# Two helices against a RHIM domain-containing protein: reading the interface mutation by mutation

The target is a RHIM domain-containing protein from Actinomycetes, possibly a single domain of the full protein. The binder is an 83-residue minibinder.

Target sequence: MEPVTLIVAALAAGASAGVTDTVSQGVKDAYTGLKALVLRRVKDQPAGEVAVAEHEKNHEVWSAPLAKTLTTAGADTDPQVLAAAQRLLQLTDPDGARAGTYTVNIAAGGDRSVAAHTIHGGVRTGDTRP

Starting design: SEEVIKKIEKRIRELQRIGDGLTKAYRRIRRLMRERKEGDPENREINLEFLEWIKDQNRIVRKQIKVLRKQYKREKKELAASN

Backbone model:
């Protein structure tokens, strides 16, 4: 899995969990922590700030532009961001984490591989350009 | 069926909400670019690309709503004819 794909999946999981009445405080804290680290990386970048805010409201529509802004900001190479994303996914999907679903391939340098992510629902067309 | 009509209505409302969000995001990015004076050419390029993406998504949203409104009219007509 590409590092930026991990970060976007974690943000989507945290945003989705936050709409339930039974979400644990651990999930809330992990989401807030990841979001703060991401926002620090896109500080003073209007597109990045808006992408984070809009992705929280509708991750299906905004995941692709969020991924682009995070890659440009270097969030996908920040070990603190990646660790926070891993922790949130371990809390929201412990079975997937145990199965190795969220294994990150740092050596691949997959700037073109973002198109391998699967995005459901959004308003997107079949455009495959990353 | 009435269930299909309800699903179409729900999808139209979701798309309208998405379109409103796209418009508000477009305006917010434009405002922030103006207020913060982009000295970094890389940030300016990213913001302009994002604005173009928003415009393209708005075009897609409007097309999808138009298609769904046609489907809605057909389903309402067929339901009325079967009653």
């Amino acid at each position: 899995m590409e590092p930026v794909t991990l970060i976007v999946a974690a943000l989507a999981a945290g945003a989705s969990a936050g709409v339930t009445d039974t979400v644990s405080q651990g999930v809330k804290d992990a989401y807030t922590g990841l979001k703060a680290l991401v926002l620090r990386r896109v500080k003073d970048q209007p597109a990045g700030e808006v992408a984070v805010a809009e992705h929280e409201k509708n991750h299906e529509v905004w995941s692709a532009p969020l991924a682009k802004t995070l890659t440009t900001a270097g969030a996908d190479t920040d070990p603190q961001v990646l660790a926070a994303a891993q922790r949130l996914l371990q809390l929201t999907d412990p079975d997937g984490a145990r199965a190795g679903t969220y294994t990150v391939n740092i050596a691949a340098g997959g700037d073109r591989s973002v198109a391998a992510h699967t995005i459901h629902g959004g308003v997107r067309t079949g455009d495959t350009r990353p | 069926s009435e269930e299909v009509i309800k699903k179409i209505e729900k999808r139209i409302r979701e798309l309208q909400r998405i379109g409103d969000g796209l418009t508000k995001a477009y305006r917010r990015i434009r405002r922030l670019m103006r207020e913060r004076k982009e000295g970094d050419p890389e940030n300016r390029e990213i913001n302009l690309e994002f604005l173009e993406w928003i415009k393209d998504q708005n075009r897609i949203v409007r097309k999808q709503i138009k298609v769904l409104r046609k489907q809605y009219k057909r389903e309402k007509k067929e339901l009325a004819a079967s009653n």

Everything below, structures and outcomes alike, was computed by prediction and scored at the interface; nothing was measured.

## The site

The binder put two helices onto a mostly helical face of the target. The middle of that face was greasy: target Pro46, Ala47, Val50, Val61, Trp62 and Pro65. Charged residues sat around it, including target Glu49, Glu54 and Lys68, and a loop ran past at Val123 and Arg124.

From the binder's helix 1, Ile18, Leu22, Ala25, Arg28, Ile29 and Leu32 packed along this face, and Arg36 formed a salt bridge with target Glu49. From helix 2, Phe50 and Trp53 filled the middle, flanked by Ile46, Asn47, Ile54 and Gln57, while binder Glu49 paired with target Lys68. Each mutant below was built on the baseline, meaning the best design so far.

## The greasy center and its polar rim

The first mutant was L22Q/N47Q/F50M. Leu22 had packed on target Trp62. Asn47 had packed on Pro46 and hydrogen-bonded to the backbone of Ala47, and Phe50 had covered Ala47, Ala51, Trp62, Pro65 and Thr69. L22Q/N47Q/F50M: probably a worse binder, so the baseline stayed. The predicted pose wasn't reliable enough to read new contacts. A likely factor is the polar amide replacing Leu22 beside Trp62, but the three mutations can't be separated.

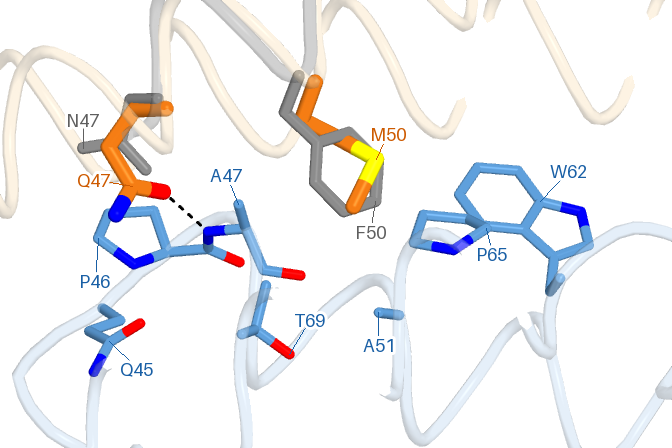
Close-up of F50M and N47Q near target Pro46, Ala47, Trp62 and Pro65, with the old side chains in gray, the new ones in orange and the target's residues in blue. These views use one predicted model apiece and draw its polar contacts as dashes; the text follows the consensus of the predictions, so the two can differ.

Next came I18N/R36N/Q57I. Ile18 had packed on target Val61, Arg36 had held its salt bridge with target Glu49, and Gln57 had rested on Val123. For this variant, we'd expect binding to be weaker than the baseline's, and it wasn't carried forward. Again the model gave no trustworthy placement. Asn36 is neutral, so it could not have kept the charge pairing with Glu49, which may be part of the cost.

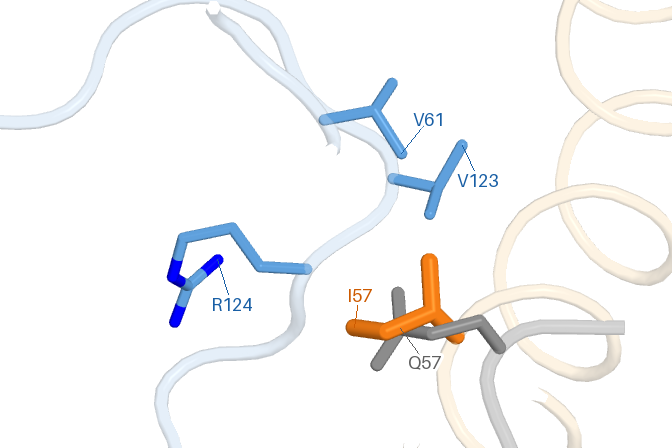
Close-up of Q57I near target Val61, Val123 and Arg124, with the variant laid onto the earlier design's pose.

L32M/N47D/F50H returned to the center. Leu32 had packed on target Pro46; Asn47 and Phe50 had the contacts already described. The interface after these mutations was plausibly much less stable, and the baseline held. No dependable contacts came out of the prediction. Histidine is more polar than phenylalanine, which probably suits this greasy patch poorly, though the other two mutations may have contributed.

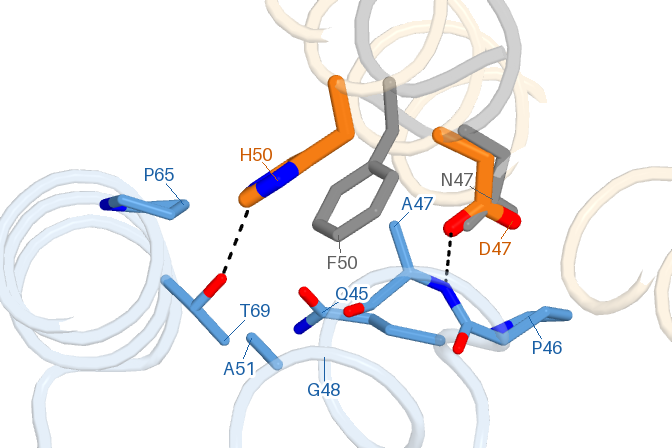
Close-up of F50H and N47D near target Pro46, Ala47, Ala51, Pro65 and Thr69.

## The start of helix 2 and the tryptophan in its middle

E42W changed a residue near the start of helix 2 that had no steady contact with the target. E42W: probably a worse binder. The baseline was kept. The new tryptophan couldn't be placed with confidence, so the contacts don't explain the drop.

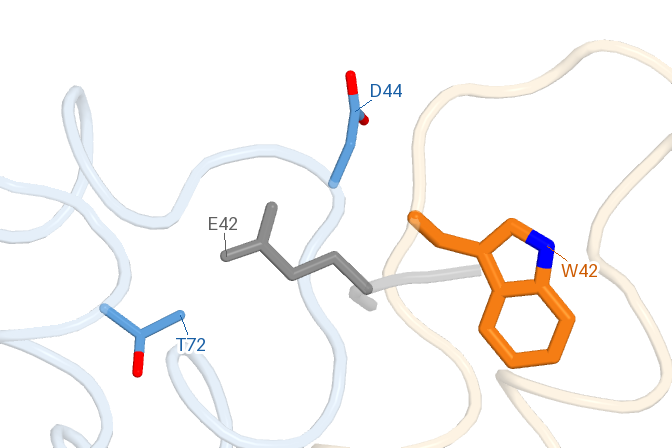
Close-up of E42W near target Asp44 and Thr72, with the variant laid onto the earlier design's pose.

W53L was another single mutation. Trp53 had packed on target Val61, Trp62 and Pro65 together. For the W53L variant, we'd expect binding to be much weaker than the baseline's, so it was dropped. The pose was too uncertain to show what Leu53 touched. Leucine is greasy but smaller and not aromatic, so it probably covered less of this surface.

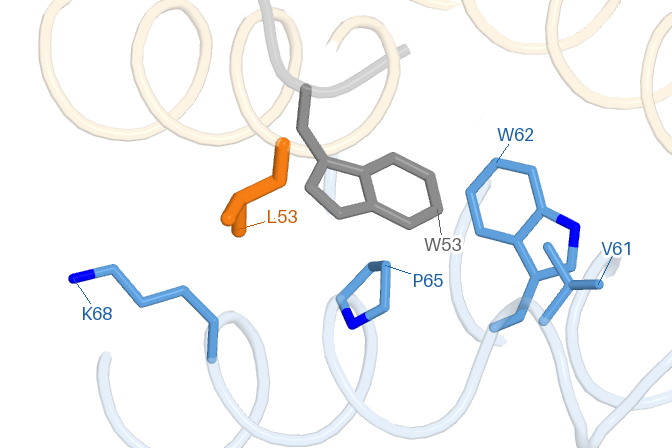
Close-up of W53L near target Val61, Trp62, Pro65 and Lys68.

## Helix 1 beside the target's acidic residues

A25T/M33Y/R36L altered three positions on helix 1. Ala25 had sat against target Glu54 and Trp62, Met33 had only grazed Pro46, and Arg36 had paired with target Glu49. The interface was plausibly far less stable after the change, and the baseline stayed as it was. No new contacts could be read with confidence. Leu36 carries no charge to pair with Glu49, a plausible part of the loss, but Thr25 and Tyr33 can't be cleared.

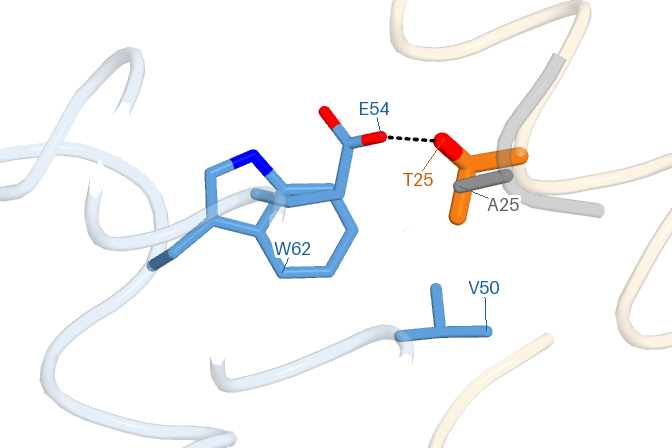
Close-up of A25T near target Val50, Glu54 and Trp62.

## The far end of helix 2

Q71W sat near the binder's C-terminus, where Gln71 had no steady contact with the target. Q71W: probably a much better binder, and it became the new baseline. Trp71 now packed on target Arg129 and Pro130. Elsewhere, binder Glu42 picked up Thr72 and Ile46 picked up Gln45 and Lys68, while Phe50 lost Trp62. The likeliest reason is that a large aromatic side chain covers proline and the carbon chain of arginine better than glutamine does.

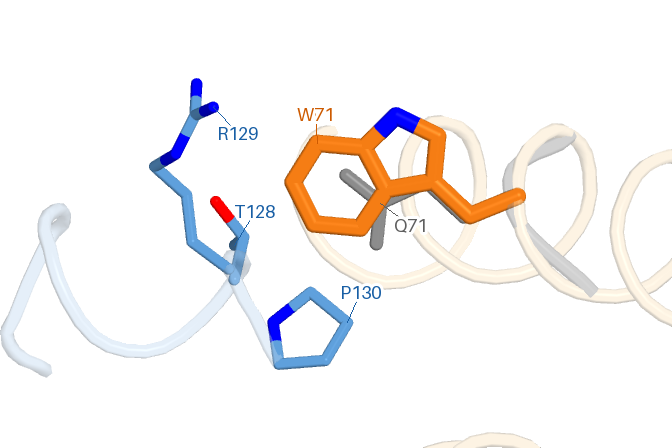
Close-up of Q71W near target Thr128, Arg129 and Pro130, with the old binder laid onto the new pose.

## Position 50 on its own

F50M was now tried alone on the Trp71 baseline. There, Phe50 packed on target Ala47, Ala51, Pro65, Thr69 and Ile119. For the F50M variant, we'd expect binding to be stronger than the baseline's, and it was carried forward. Met50 touched Ala47, Trp62 and Pro65, and Trp53 gained a contact with Val61. Methionine is flexible as well as greasy, so it may have fitted this spot more easily, even with fewer residues touched. The same mutation had been in the first, losing mutant, but with two partners and a different baseline.

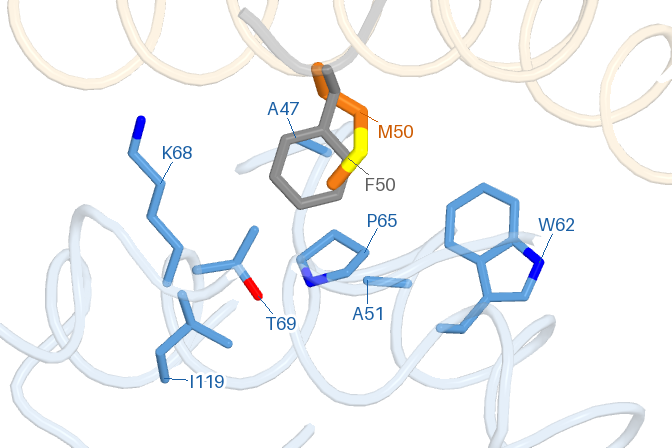
Close-up of F50M near target Ala47, Ala51, Trp62, Pro65, Thr69 and Ile119.

## The polar loop contacts

R11L removed a charge near the start of helix 1. Arg11 had hydrogen-bonded to the backbone of target Arg124. The interface with the target after R11L was plausibly less stable, so Arg11 was retained. Leu11 made no steady contact. Gln57 also lost its hydrogen bond to the backbone of Val123, and binder Leu68 came off Thr128. Leucine's side chain can't hydrogen-bond, which probably explains the loss at position 11 itself.

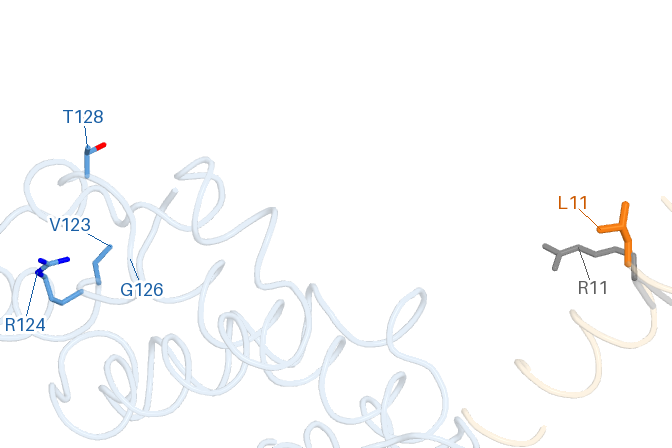
Close-up of R11L near target Val123, Arg124, Gly126 and Thr128.

R28M/I29A/L32F went back to the greasy stretch of helix 1. Arg28 had packed on target Val50, Ile29 on Pro46, Ala47 and Val50, and Leu32 on Pro46. R28M/I29A/L32F: probably a much worse binder. The baseline didn't change. The model couldn't settle the variant's contacts. Alanine is much smaller than isoleucine and probably left Ile29's site underfilled, but the damage can't be divided among the three.

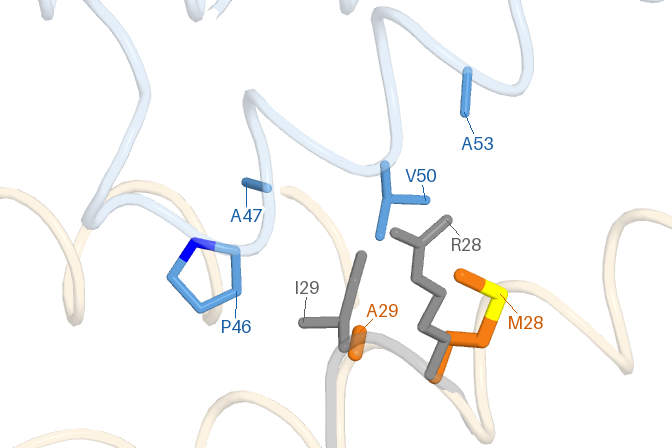
Close-up of I29A and R28M near target Pro46, Ala47, Val50 and Ala53, with the variant laid onto the earlier design's pose.

Q57L tested the loop contact alone. Gln57 had hydrogen-bonded to the backbone of target Val123. For the Q57L variant, we'd expect binding to be far weaker than the baseline's, and Gln57 stayed. Leu57 only grazed Val61, and binder Leu68 lost Thr128. Leucine matches glutamine roughly in size but can't hydrogen-bond, so the lost polar contact is the likely reason.

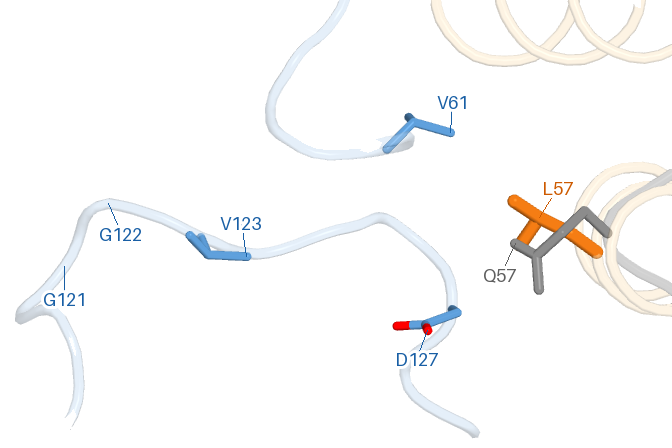
Close-up of Q57L near target Val61, Gly121, Gly122, Val123 and Asp127.

R11H/W53Q/I60N combined both ends of this region. Arg11 and Trp53 had the contacts given above, and Ile60 had just brushed target Val123. The interface was plausibly much less stable, and the mutant was set aside. Gln53 kept only Pro65, while His11 and Asn60 held nothing steady. The hydrogen bonds from Asn43 to target Gln45 and from Gln57 to the Val123 backbone were lost, as was Ile46's packing on Lys68. Swapping a large aromatic for a polar amide at 53 probably hurt, though the mutations came together.

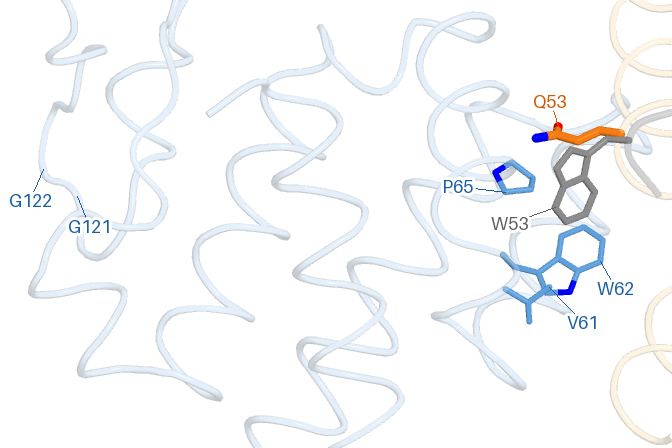
Close-up of W53Q near target Val61, Trp62, Pro65, Gly121 and Gly122.

R11D/L32E/I60L placed two acids on helix 1. Arg11 had been bonded to the Arg124 backbone, Leu32 had packed on target Pro46, and Ile60 had brushed Val123. R11D/L32E/I60L: probably a much worse binder, leaving the baseline in place. Glu32 still packed on Pro46 but now sat near target Glu49, a like charge. Asp11 and Leu60 made no steady contacts, and Leu68 lost Thr128. Arg36 did gain a salt bridge with target Asp44. Repulsion between Glu32 and Glu49 is a plausible contributor, not a proven one.

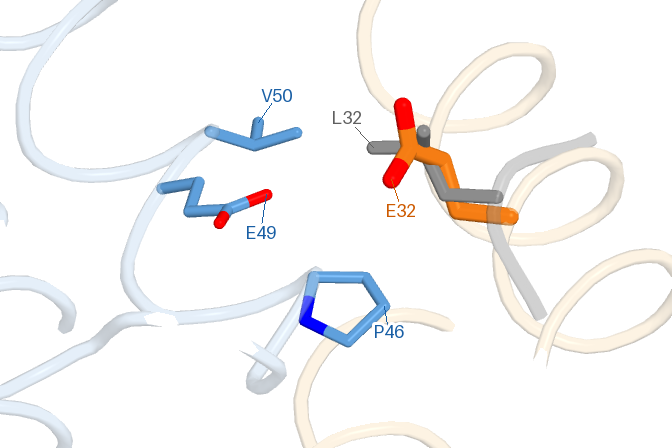
Close-up of L32E near target Pro46, Glu49 and Val50.

## Fine-tuning helix 2

W53F kept an aromatic ring where Trp53 had packed on target Val61, Trp62 and Pro65. For the W53F variant, we'd expect binding to be far weaker than the baseline's, so tryptophan stayed. Phe53 touched the same three residues, but Ile18 lost Val61, Gln57 lost its bond to the Val123 backbone and Leu68 lost Thr128. Phenylalanine is smaller than tryptophan, so it may have filled the site less completely.

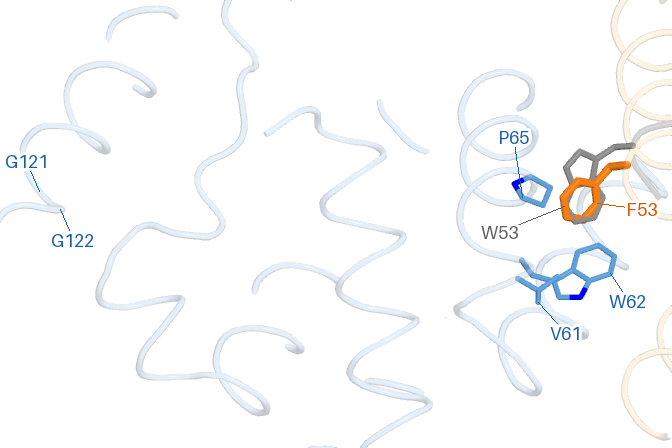
Close-up of W53F near target Val61, Trp62, Pro65, Gly121 and Gly122.

E49D shortened a binder acid that had formed a salt bridge with target Lys68. The interface after E49D was plausibly about as stable as before, and the baseline wasn't replaced. Asp49 made no steady contact, and Asn43 and Ile46 lost their packing on Gln45 and Lys68. Aspartate's shorter side chain probably explains the lost salt bridge; the contacts don't show why the loss cost so little.

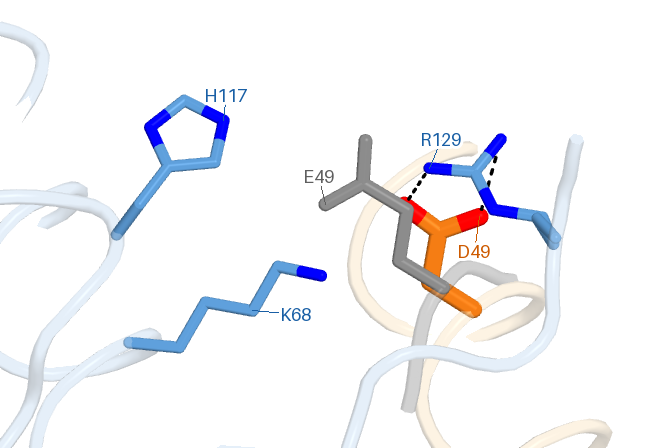
Close-up of E49D near target Lys68, His117 and Arg129.

G21D/K24G/N43T touched both helices. Gly21 had barely reached target Glu54, Lys24 had no steady contact, and Asn43 had packed on and hydrogen-bonded to Gln45. G21D/K24G/N43T: probably a better binder, and it became the baseline. Asp21 formed a salt bridge with target Lys57 despite sitting near the like charge of Glu54. Gly24 touched nothing steadily, Thr43 kept the packing on Gln45 without the hydrogen bond, and Met50 gained Ile119. The new charge pairing with Lys57 may have helped, but no single mutation can take the credit.

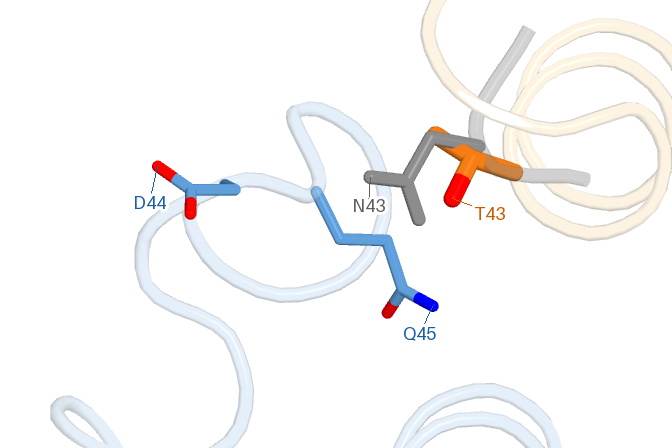
Close-up of N43T near target Asp44 and Gln45.

M50I revisited the center, where Met50 had packed on target Ala47, Pro65 and Ile119. For the M50I variant, we'd expect binding to be on par with the baseline's, so methionine was kept. Ile50 packed on Ala47, Pro65 and Thr69, and Met33 gained Pro46. Binder Glu49 lost its hydrogen bonds to the backbone of Thr118 and Ile119, along with its packing on Ile119. Both side chains are greasy and of similar size, which fits the near-tie.

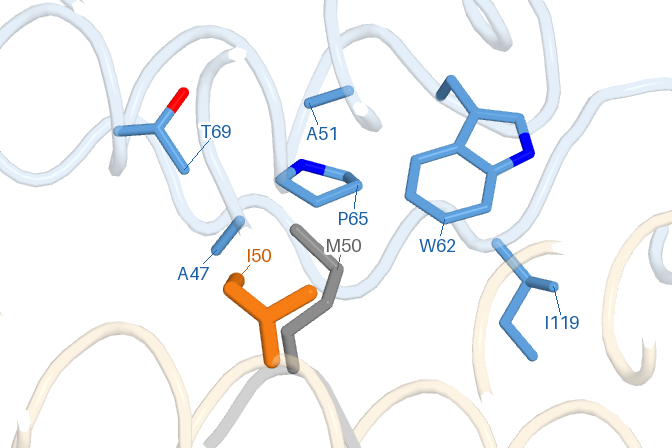
Close-up of M50I near target Ala47, Ala51, Trp62, Pro65, Thr69 and Ile119.

## The best design

The best design overall was the G21D/K24G/N43T mutant, which also carried Q71W and F50M. It was predicted to bind far better than the starting design, with a confidently modelled interface.

Final design: SEEVIKKIEKRIRELQRIGDDLTGAYRRIRRLMRERKEGDPETREINLEMLEWIKDQNRIVRKQIKVLRKWYKREKKELAASN

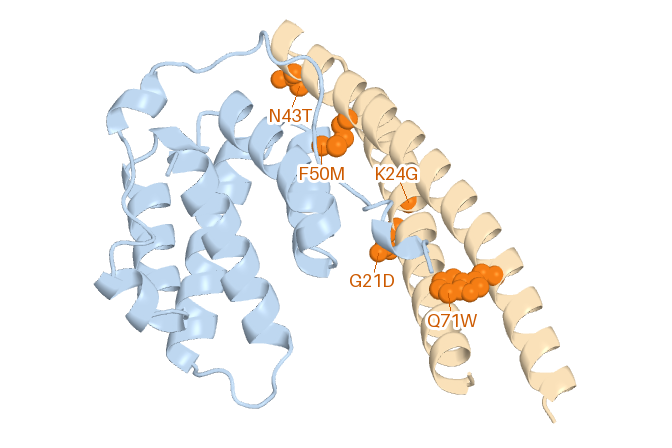
The whole final complex, with the target in pale blue, the binder in pale orange and the side chains that differ from the start as orange spheres.

## What this target wants from a binder

The predictions favored a greasy core with specific polar contacts around it. The clearest position was 53, which called for tryptophan against target Val61, Trp62 and Pro65. Leucine and phenylalanine each looked far worse alone, and glutamine did no better in a combination. Position 50 favored a flexible or branched greasy side chain: methionine was predicted to beat phenylalanine on the Trp71 baseline, and isoleucine roughly matched methionine.

At the far end of helix 2, a large aromatic at 71 was favored against target Arg129 and Pro130. That doesn't make tryptophan a general remedy, since E42W was predicted to weaken binding.

Around the loop, the predictions favored side chains that can hydrogen-bond to the target's backbone: glutamine at 57 and arginine at 11. Leucine at either position looked worse on its own. In the final model, Arg11 instead formed a salt bridge with target Asp127, another reason to keep a positive charge there.

Other lessons are softer because the mutations came in groups. Leu22, Ile29 and Leu32 are best left greasy, and Arg36 positive opposite target Glu49. Asn47 is also worth keeping, as both mutants that changed it lost ground. An acid at 21 can pair with target Lys57, but its own effect wasn't isolated. Shortening binder Glu49 made little predicted difference, so its salt bridge with Lys68 seems less critical than it looks.

What to avoid, on these predictions, is trimming Trp53, swapping the loop-facing polar side chains for greasy ones, or placing an acid near target Glu49.